# A nanobody against a Planctomycetia cysteine methyltransferase

A loop tyrosine, near a proline and a cysteine, marks this site on a cysteine methyltransferase from Planctomycetia. All structures and outcomes here are computed rather than measured, so they may be mistaken.

Target sequence: MSQLPRTDRKASHSEQPASGTLIQDAVTTAVMKLREGEVVSFGDIARKAGHPRAARAAGAILSKSGDSLPWWRVVYANGHLPPCNPSLQAERLMSEGVQLRGFRVLASPQGRFRSSQSKTDS

Starting nanobody: QVQLVESGGGLVQAGGSLRLSCAASGRTSSLKIMGWFRQAPGKEREFVAAIALSDGNTYYADSVKGRFTISRDNAKNTVYLQMNSLKPEDTAVYYCAAVNMIWIELEDEDDYDYWGQGTQVTVSS

This is the structural model for those sequences.
Amino acid sequence: MSQLPRTDRKASHSEQPASGTLIQDAVTTAVMKLREGEVVSFGDIARKAGHPRAARAAGAILSKSGDSLPWWRVVYANGHLPPCNPSLQAERLMSEGVQLRGFRVLASPQGRFRSSQSKTDS
Amino acid sequence: QVQLVESGGGLVQAGGSLRLSCAASGRTSSLKIMGWFRQAPGKEREFVAAIALSDGNTYYADSVKGRFTISRDNAKNTVYLQMNSLKPEDTAVYYCAAVNMIWIELEDEDDYDYWGQGTQVTVSS
Repeated sequence: MSQLPRTDRKASHSEQPASGTLIQDAVTTAVMKLREGEVVSFGDIARKAGHPRAARAAGAILSKSGDSLPWWRVVYANGHLPPCNPSLQAERLMSEGVQLRGFRVLASPQGRFRSSQSKTDS
Repeated sequence: QVQLVESGGGLVQAGGSLRLSCAASGRTSSLKIMGWFRQAPGKEREFVAAIALSDGNTYYADSVKGRFTISRDNAKNTVYLQMNSLKPEDTAVYYCAAVNMIWIELEDEDDYDYWGQGTQVTVSS
């Protein structure tokens, strides 16, 4: 009986991952992978989810998630915090080692605004 | 459902100023962000500036920061782009854009739903 081990390995390699075909599931997965101090844009999440034109869908999911997702780690591409709850977002980001000026990210340990990149964003 | 009409373009000498207007009409109460993009001949359309209509926060491309100012008149459903210290490289068709949500990639034209027809700005040396 030689089918089971090879079939399992080949089936895994030959099938497309299901999470890449559903925007909501793919976005949720990409956001859940964000670590403490990792700051990205809505477009970055859409690209990580495999749906690069779905930044608005990512935003809609985050706005409804409450604290079940780390929504505060997602900002505009130029570092500005969205005008939703920027004071709370800034407080959480600062507790994770993110540097801000007002409501704009200058530098973060991980993500789009890592220290080498953040020197050019100021 | 929302219509955007730009005005105020024209020919200006380098170092000069122009003020663009974008009047919104139709179902404007749901608009959240309005902004400006521009397209020079042979180039892709690029972000210039945006304003969040709820609190008036403004956002600028690096190439125009300090020279251009976006502002709004919510009573007239109009946004403005004050362009100072104009350079020949600012020559482009300027487009007004708008969208009904704040959770977007501000600089990505694909995230904006409503567009004006454009107004030509020409800066001569």

Numbering is sequential along each chain and follows no antibody scheme. The starting nanobody, which is the first running best, meets the target mainly through its CDR3 loop.

## Around target Tyr76 and Arg56

Trial 1 changes binder Ile102 to Asp and Asp113 to Tyr, and comes out behind in the prediction. In CDR3, Ile102 packs against target Pro83 and Cys84 and makes a backbone hydrogen bond to Tyr76, while Asp113 forms a salt bridge with target Arg56. The variant has no reliable pose; a buried charge, a lost bridge or both could be responsible.

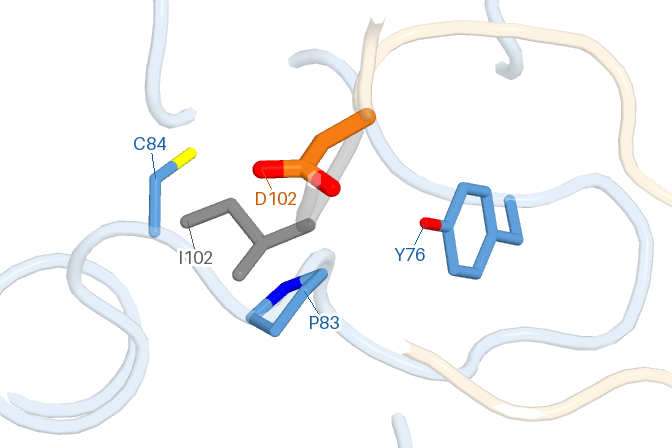
Ile102 to Asp, with the old side chain gray, the new one orange, and target Tyr76, Pro83 and Cys84 blue. Only one of the repeated predictions is pictured each time, with dashes for its possible hydrogen bonds; the text counts only contacts that most of the models share.

Trial 2, Tyr59 to His in CDR2, scores about level with the running best. Histidine keeps the packing against target Tyr76 and His80 and adds a hydrogen bond to Asn78. Either ring seems to serve, and tyrosine stays.

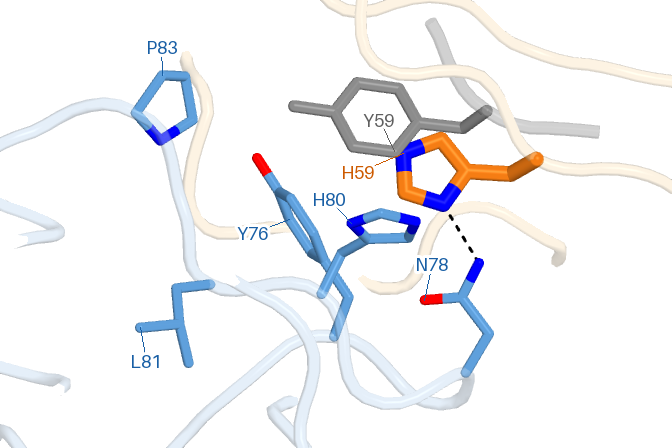
Tyr59 to His beside target Tyr76, Asn78 and His80.

Leu106 to Ala in CDR3 makes trial 3 a far poorer predicted binder. Leucine rests against target Tyr76, which a lone methyl group probably cannot reach, and the variant cannot be placed with confidence.

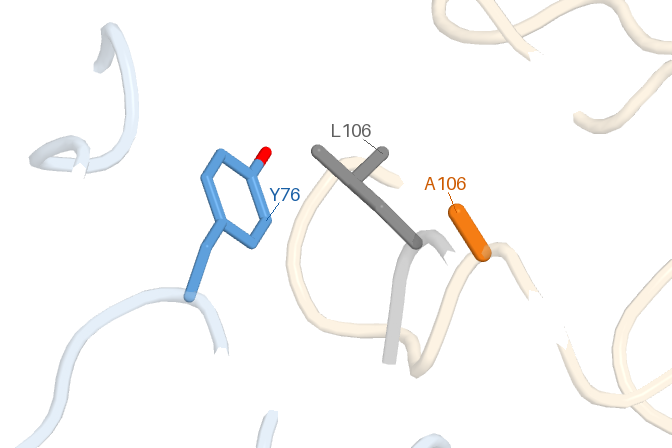
Leu106 to Ala beside target Tyr76.

Trial 4 pairs binder Tyr59 to Lys with Asp111 to Ile and scores far below the running best. It removes both the ring against target Tyr76 and His80 and a CDR3 acid lying along the positively charged target Arg56. No dependable pose emerges, and this trial cannot separate the two effects.

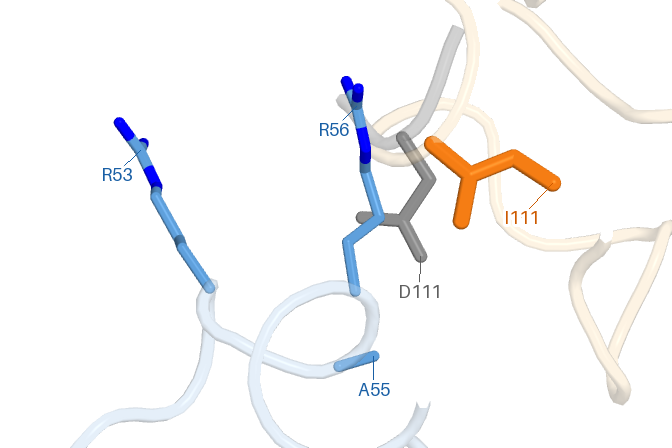
Asp111 to Ile, overlaid on the earlier pose, near target Arg53 and Arg56.

## Target Ser41 and the Asn78 edge

Trial 5, Glu105 to Pro in CDR3, falls far behind in the prediction. Glutamate hydrogen-bonds to target Ser41 and the backbone of Gly43. Proline's side chain can do neither and also constrains the loop, which may explain the variant's uncertain placement.

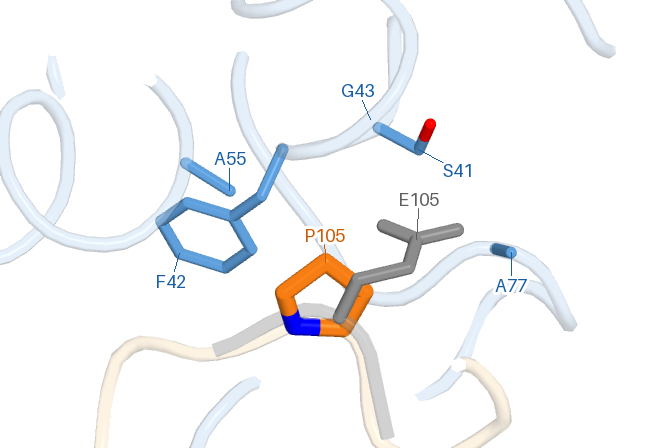
Glu105 to Pro near target Ser41, Phe42 and Gly43.

With binder Tyr59 to Thr and Glu107 to Arg, trial 6 is a poorer predicted binder. Threonine lacks the ring that meets target Tyr76 and His80, and arginine reverses a CDR3 charge that only grazes target Asn78. The pose is unresolved, and either edit could be the cause.

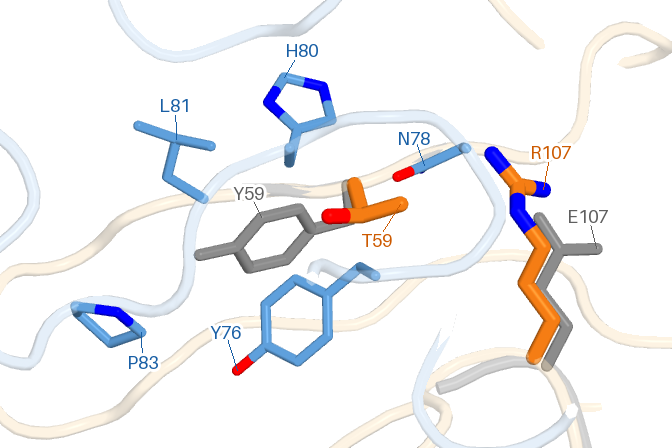
Tyr59 to Thr and Glu107 to Arg, overlaid on the earlier pose, near target Tyr76, Asn78 and His80.

## The middle of CDR3

Trial 7, binder Ile102 to Val, scores above the running best and is carried forward. Valine keeps the backbone bond to target Tyr76 and the packing on Pro83 but loses Cys84, while binder Trp103 gains contact with target Trp71. The benefit may come from how this neighbor settles.

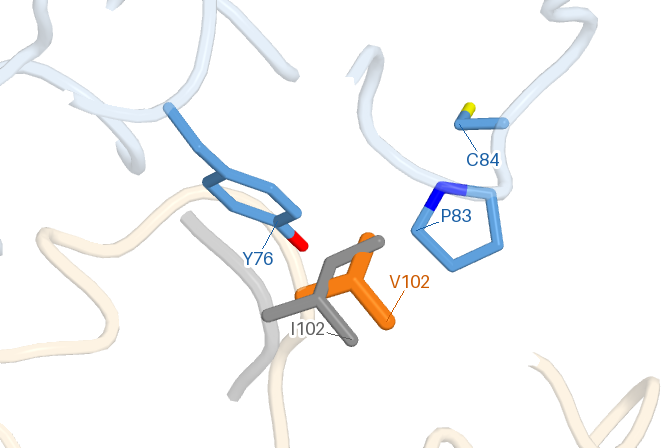
Ile102 to Val beside target Tyr76, Pro83 and Cys84.

In trial 8, binder Ile104 to Phe comes out far ahead in the prediction and is kept. Isoleucine only brushes target Phe42, Arg56 and Tyr76, whereas phenylalanine packs against the latter two. New hydrogen bonds join binder Glu105 to the target Ala77 backbone and binder Glu107 to target Asn78. The flat ring plausibly fills loose space and steadies the loop.

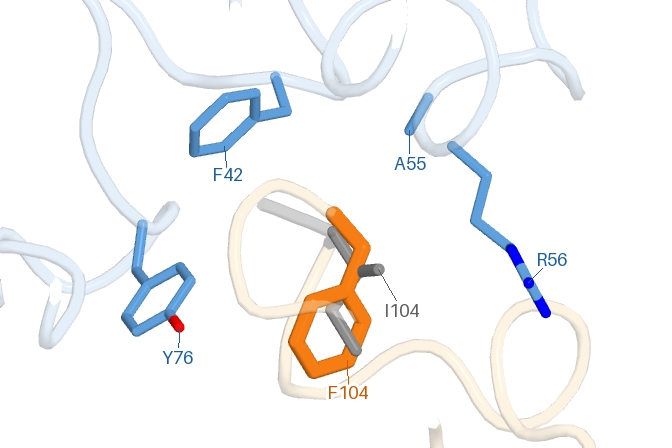
Ile104 to Phe among target Phe42, Arg56 and Tyr76.

Trial 9 changes binder Trp103 to Ile and scores far below the running best. Tryptophan sits among target Phe42, Gly59, Leu62, Ser63, Trp71, Pro82 and Cys84. Isoleucine is also hydrophobic but probably too small to span this pocket, and no convincing pose remains.

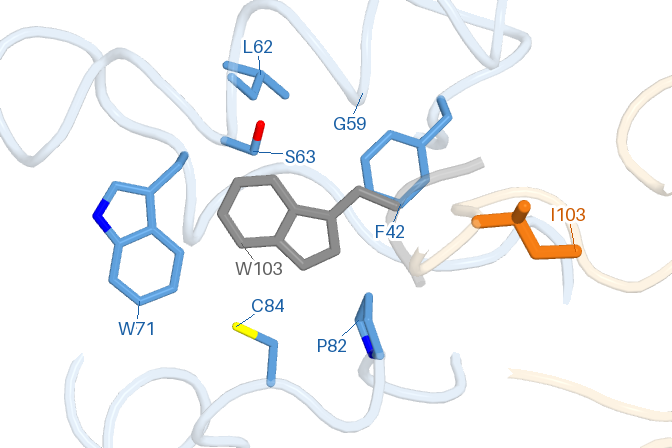
Trp103 to Ile, overlaid on the earlier pose, among target Phe42, Leu62, Trp71 and Cys84.

## The flanks at target Arg56 and Pro83

Trial 10 combines Asn100 to Val and Met101 to Asn in CDR3, giving a poorer predicted binder. Position 100 skims target Arg56 either way, but Asn101 gives up methionine's packing on target Arg56 and Ala60. Although binder Glu105 gains a bond to the target Phe42 backbone, binder Asp110 loses its salt bridge to target Arg53, and binder Trp103 and Phe104 shed some packing. The losses may outweigh the gain, but neither edit is isolated.

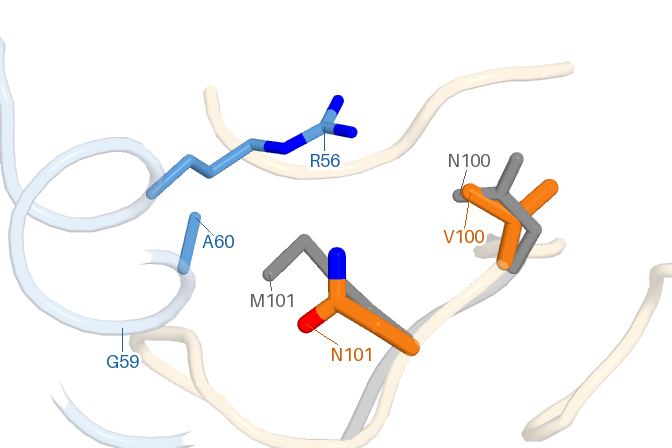
Asn100 to Val and Met101 to Asn near target Arg56 and Ala60.

Ile33 to Asn in CDR1 puts trial 11 far behind in the prediction. Isoleucine leans on target Pro83, while asparagine finds no lasting contact, and binder Phe104 slips off target Arg56. Gains elsewhere, including a salt bridge from binder Asp62 to target Arg104, do not compensate. The proline ring appears to prefer a nonpolar neighbor.

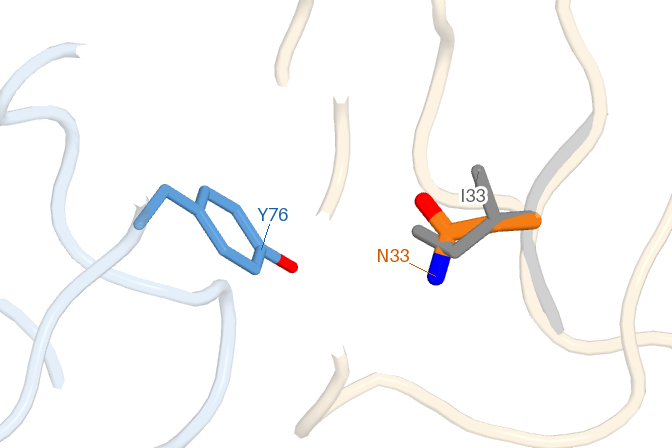
Ile33 to Asn, with the old binder overlaid on the new pose and target Tyr76 drawn.

Trial 12, binder Asp55 to Thr with Met101 to Thr, is a better predicted binder, and both edits are carried forward. In CDR2, position 55 stays at the fringe of target Pro83, while Thr101 keeps target Arg56 but loses Ala60. Binder Glu105 gains the target Phe42 backbone bond, as binder Trp103 loses target Pro82 and binder Phe104 loses target Arg56. Those three shifts also occur in trial 10, so the contacts do not readily explain the improvement.

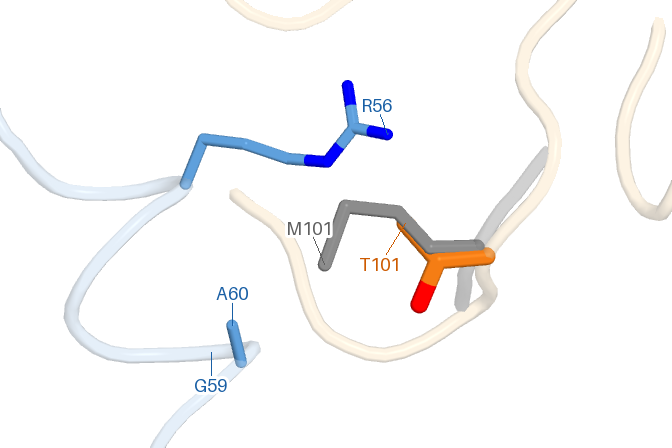
Met101 to Thr near target Arg56, Gly59 and Ala60.

## CDR3 from target Cys84 to Arg56

Trial 13 changes binder Tyr59 to Gly and Phe104 to Leu, and scores far below the running best. Glycine abandons the packing on target Tyr76 and His80, whereas leucine, like phenylalanine, still meets Tyr76. The loss of either aromatic ring could contribute.

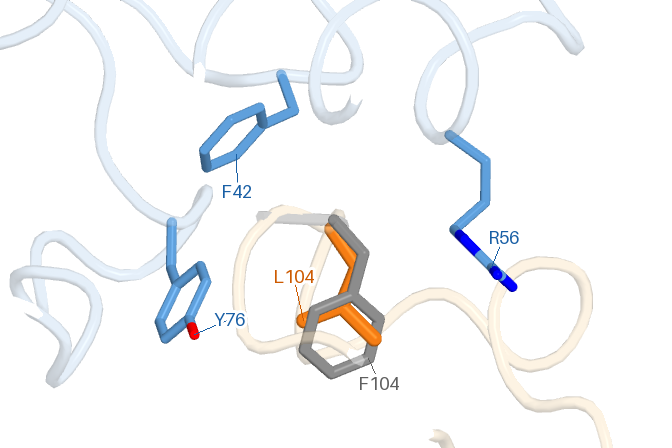
Phe104 to Leu among target Phe42, Arg56 and Tyr76.

In trial 14, binder Ala52 to Leu and Trp103 to Gly come out far behind in the prediction. Glycine would leave the pocket at target Phe42 and Trp71 empty, and leucine might crowd target Pro83, where the CDR2 alanine sits. With no trustworthy pose, their shares are unknown.

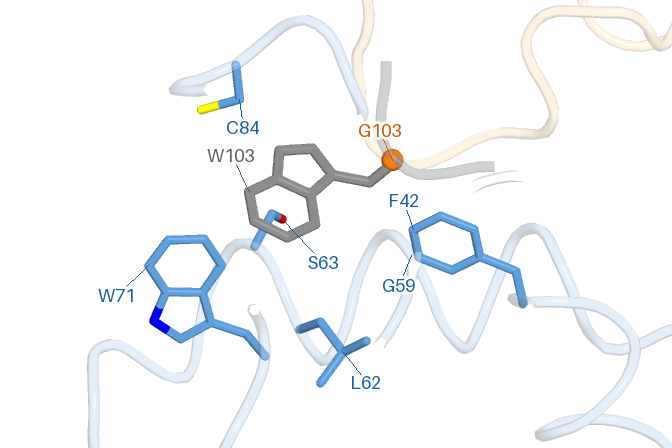
Trp103 to Gly among target Phe42, Leu62, Trp71 and Cys84.

Trial 15, binder Phe104 to Trp, is a much poorer predicted binder. Phenylalanine lies against target Tyr76, but the variant has no well-defined placement. The larger double ring may not fit the space.

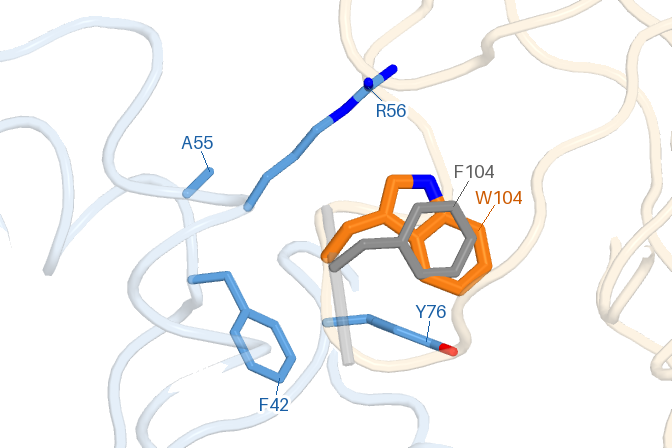
Phe104 to Trp among target Phe42, Arg56 and Tyr76.

Binder Val102 to Leu leaves trial 16 roughly tied with the running best, so valine stays. Here both residues make the backbone bond to target Tyr76 and pack against Pro83 and Cys84, suggesting some tolerance for aliphatic size and shape.

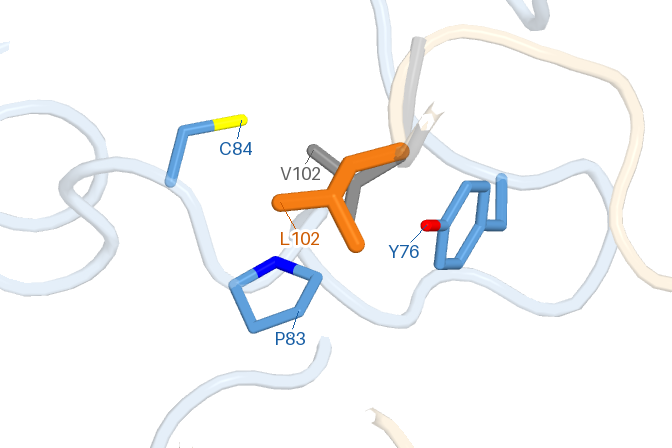
Val102 to Leu beside target Tyr76, Pro83 and Cys84.

Trial 17 changes binder Asp111 to Ile alone and scores far below the running best. Aspartate packs against target Arg56 and makes a backbone hydrogen bond to it, while the variant yields no credible pose. A branched, nonpolar side chain probably suits the arginine less well than an acid does, which could also account for trial 4.

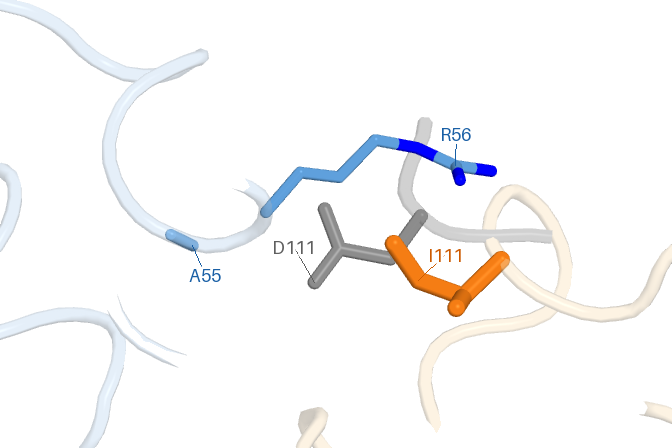
Asp111 to Ile beside target Ala55 and Arg56.

## The whole interface

The overall best is the design from trial 12, carrying Asp55 to Thr, Met101 to Thr, Ile102 to Val and Ile104 to Phe. It is a far better predicted binder than the start, with a confidently modelled interface.

Final nanobody: QVQLVESGGGLVQAGGSLRLSCAASGRTSSLKIMGWFRQAPGKEREFVAAIALSTGNTYYADSVKGRFTISRDNAKNTVYLQMNSLKPEDTAVYYCAAVNTVWFELEDEDDYDYWGQGTQVTVSS

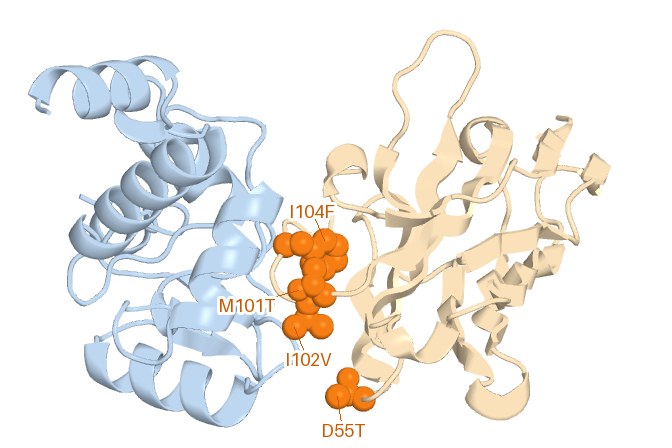
The final complex, with the target pale blue, the binder pale orange and side chains that differ from the start as orange spheres.

The predictions favor a hydrophobic CDR3 center: Trp103 in the pocket lined by target Phe42 and Trp71, valine or leucine at binder 102 against target Pro83 and Cys84, and binder Phe104 and Leu106 against target Tyr76. Outside CDR3, they favor a tyrosine or histidine ring at binder 59 and nonpolar isoleucine at 33.

Around that center they favor acids, with binder Glu105 bonding to target Ser41 and nearby backbone, and binder Asp111 beside target Arg56. Binder Glu107 and Asp113 add polar contacts, though neither is tested alone. The changes to avoid, by these predictions, are shrinking binder Trp103 or Leu106, enlarging Phe104 to tryptophan, putting asparagine at 33, and trading Glu105 or Asp111 for nonpolar residues.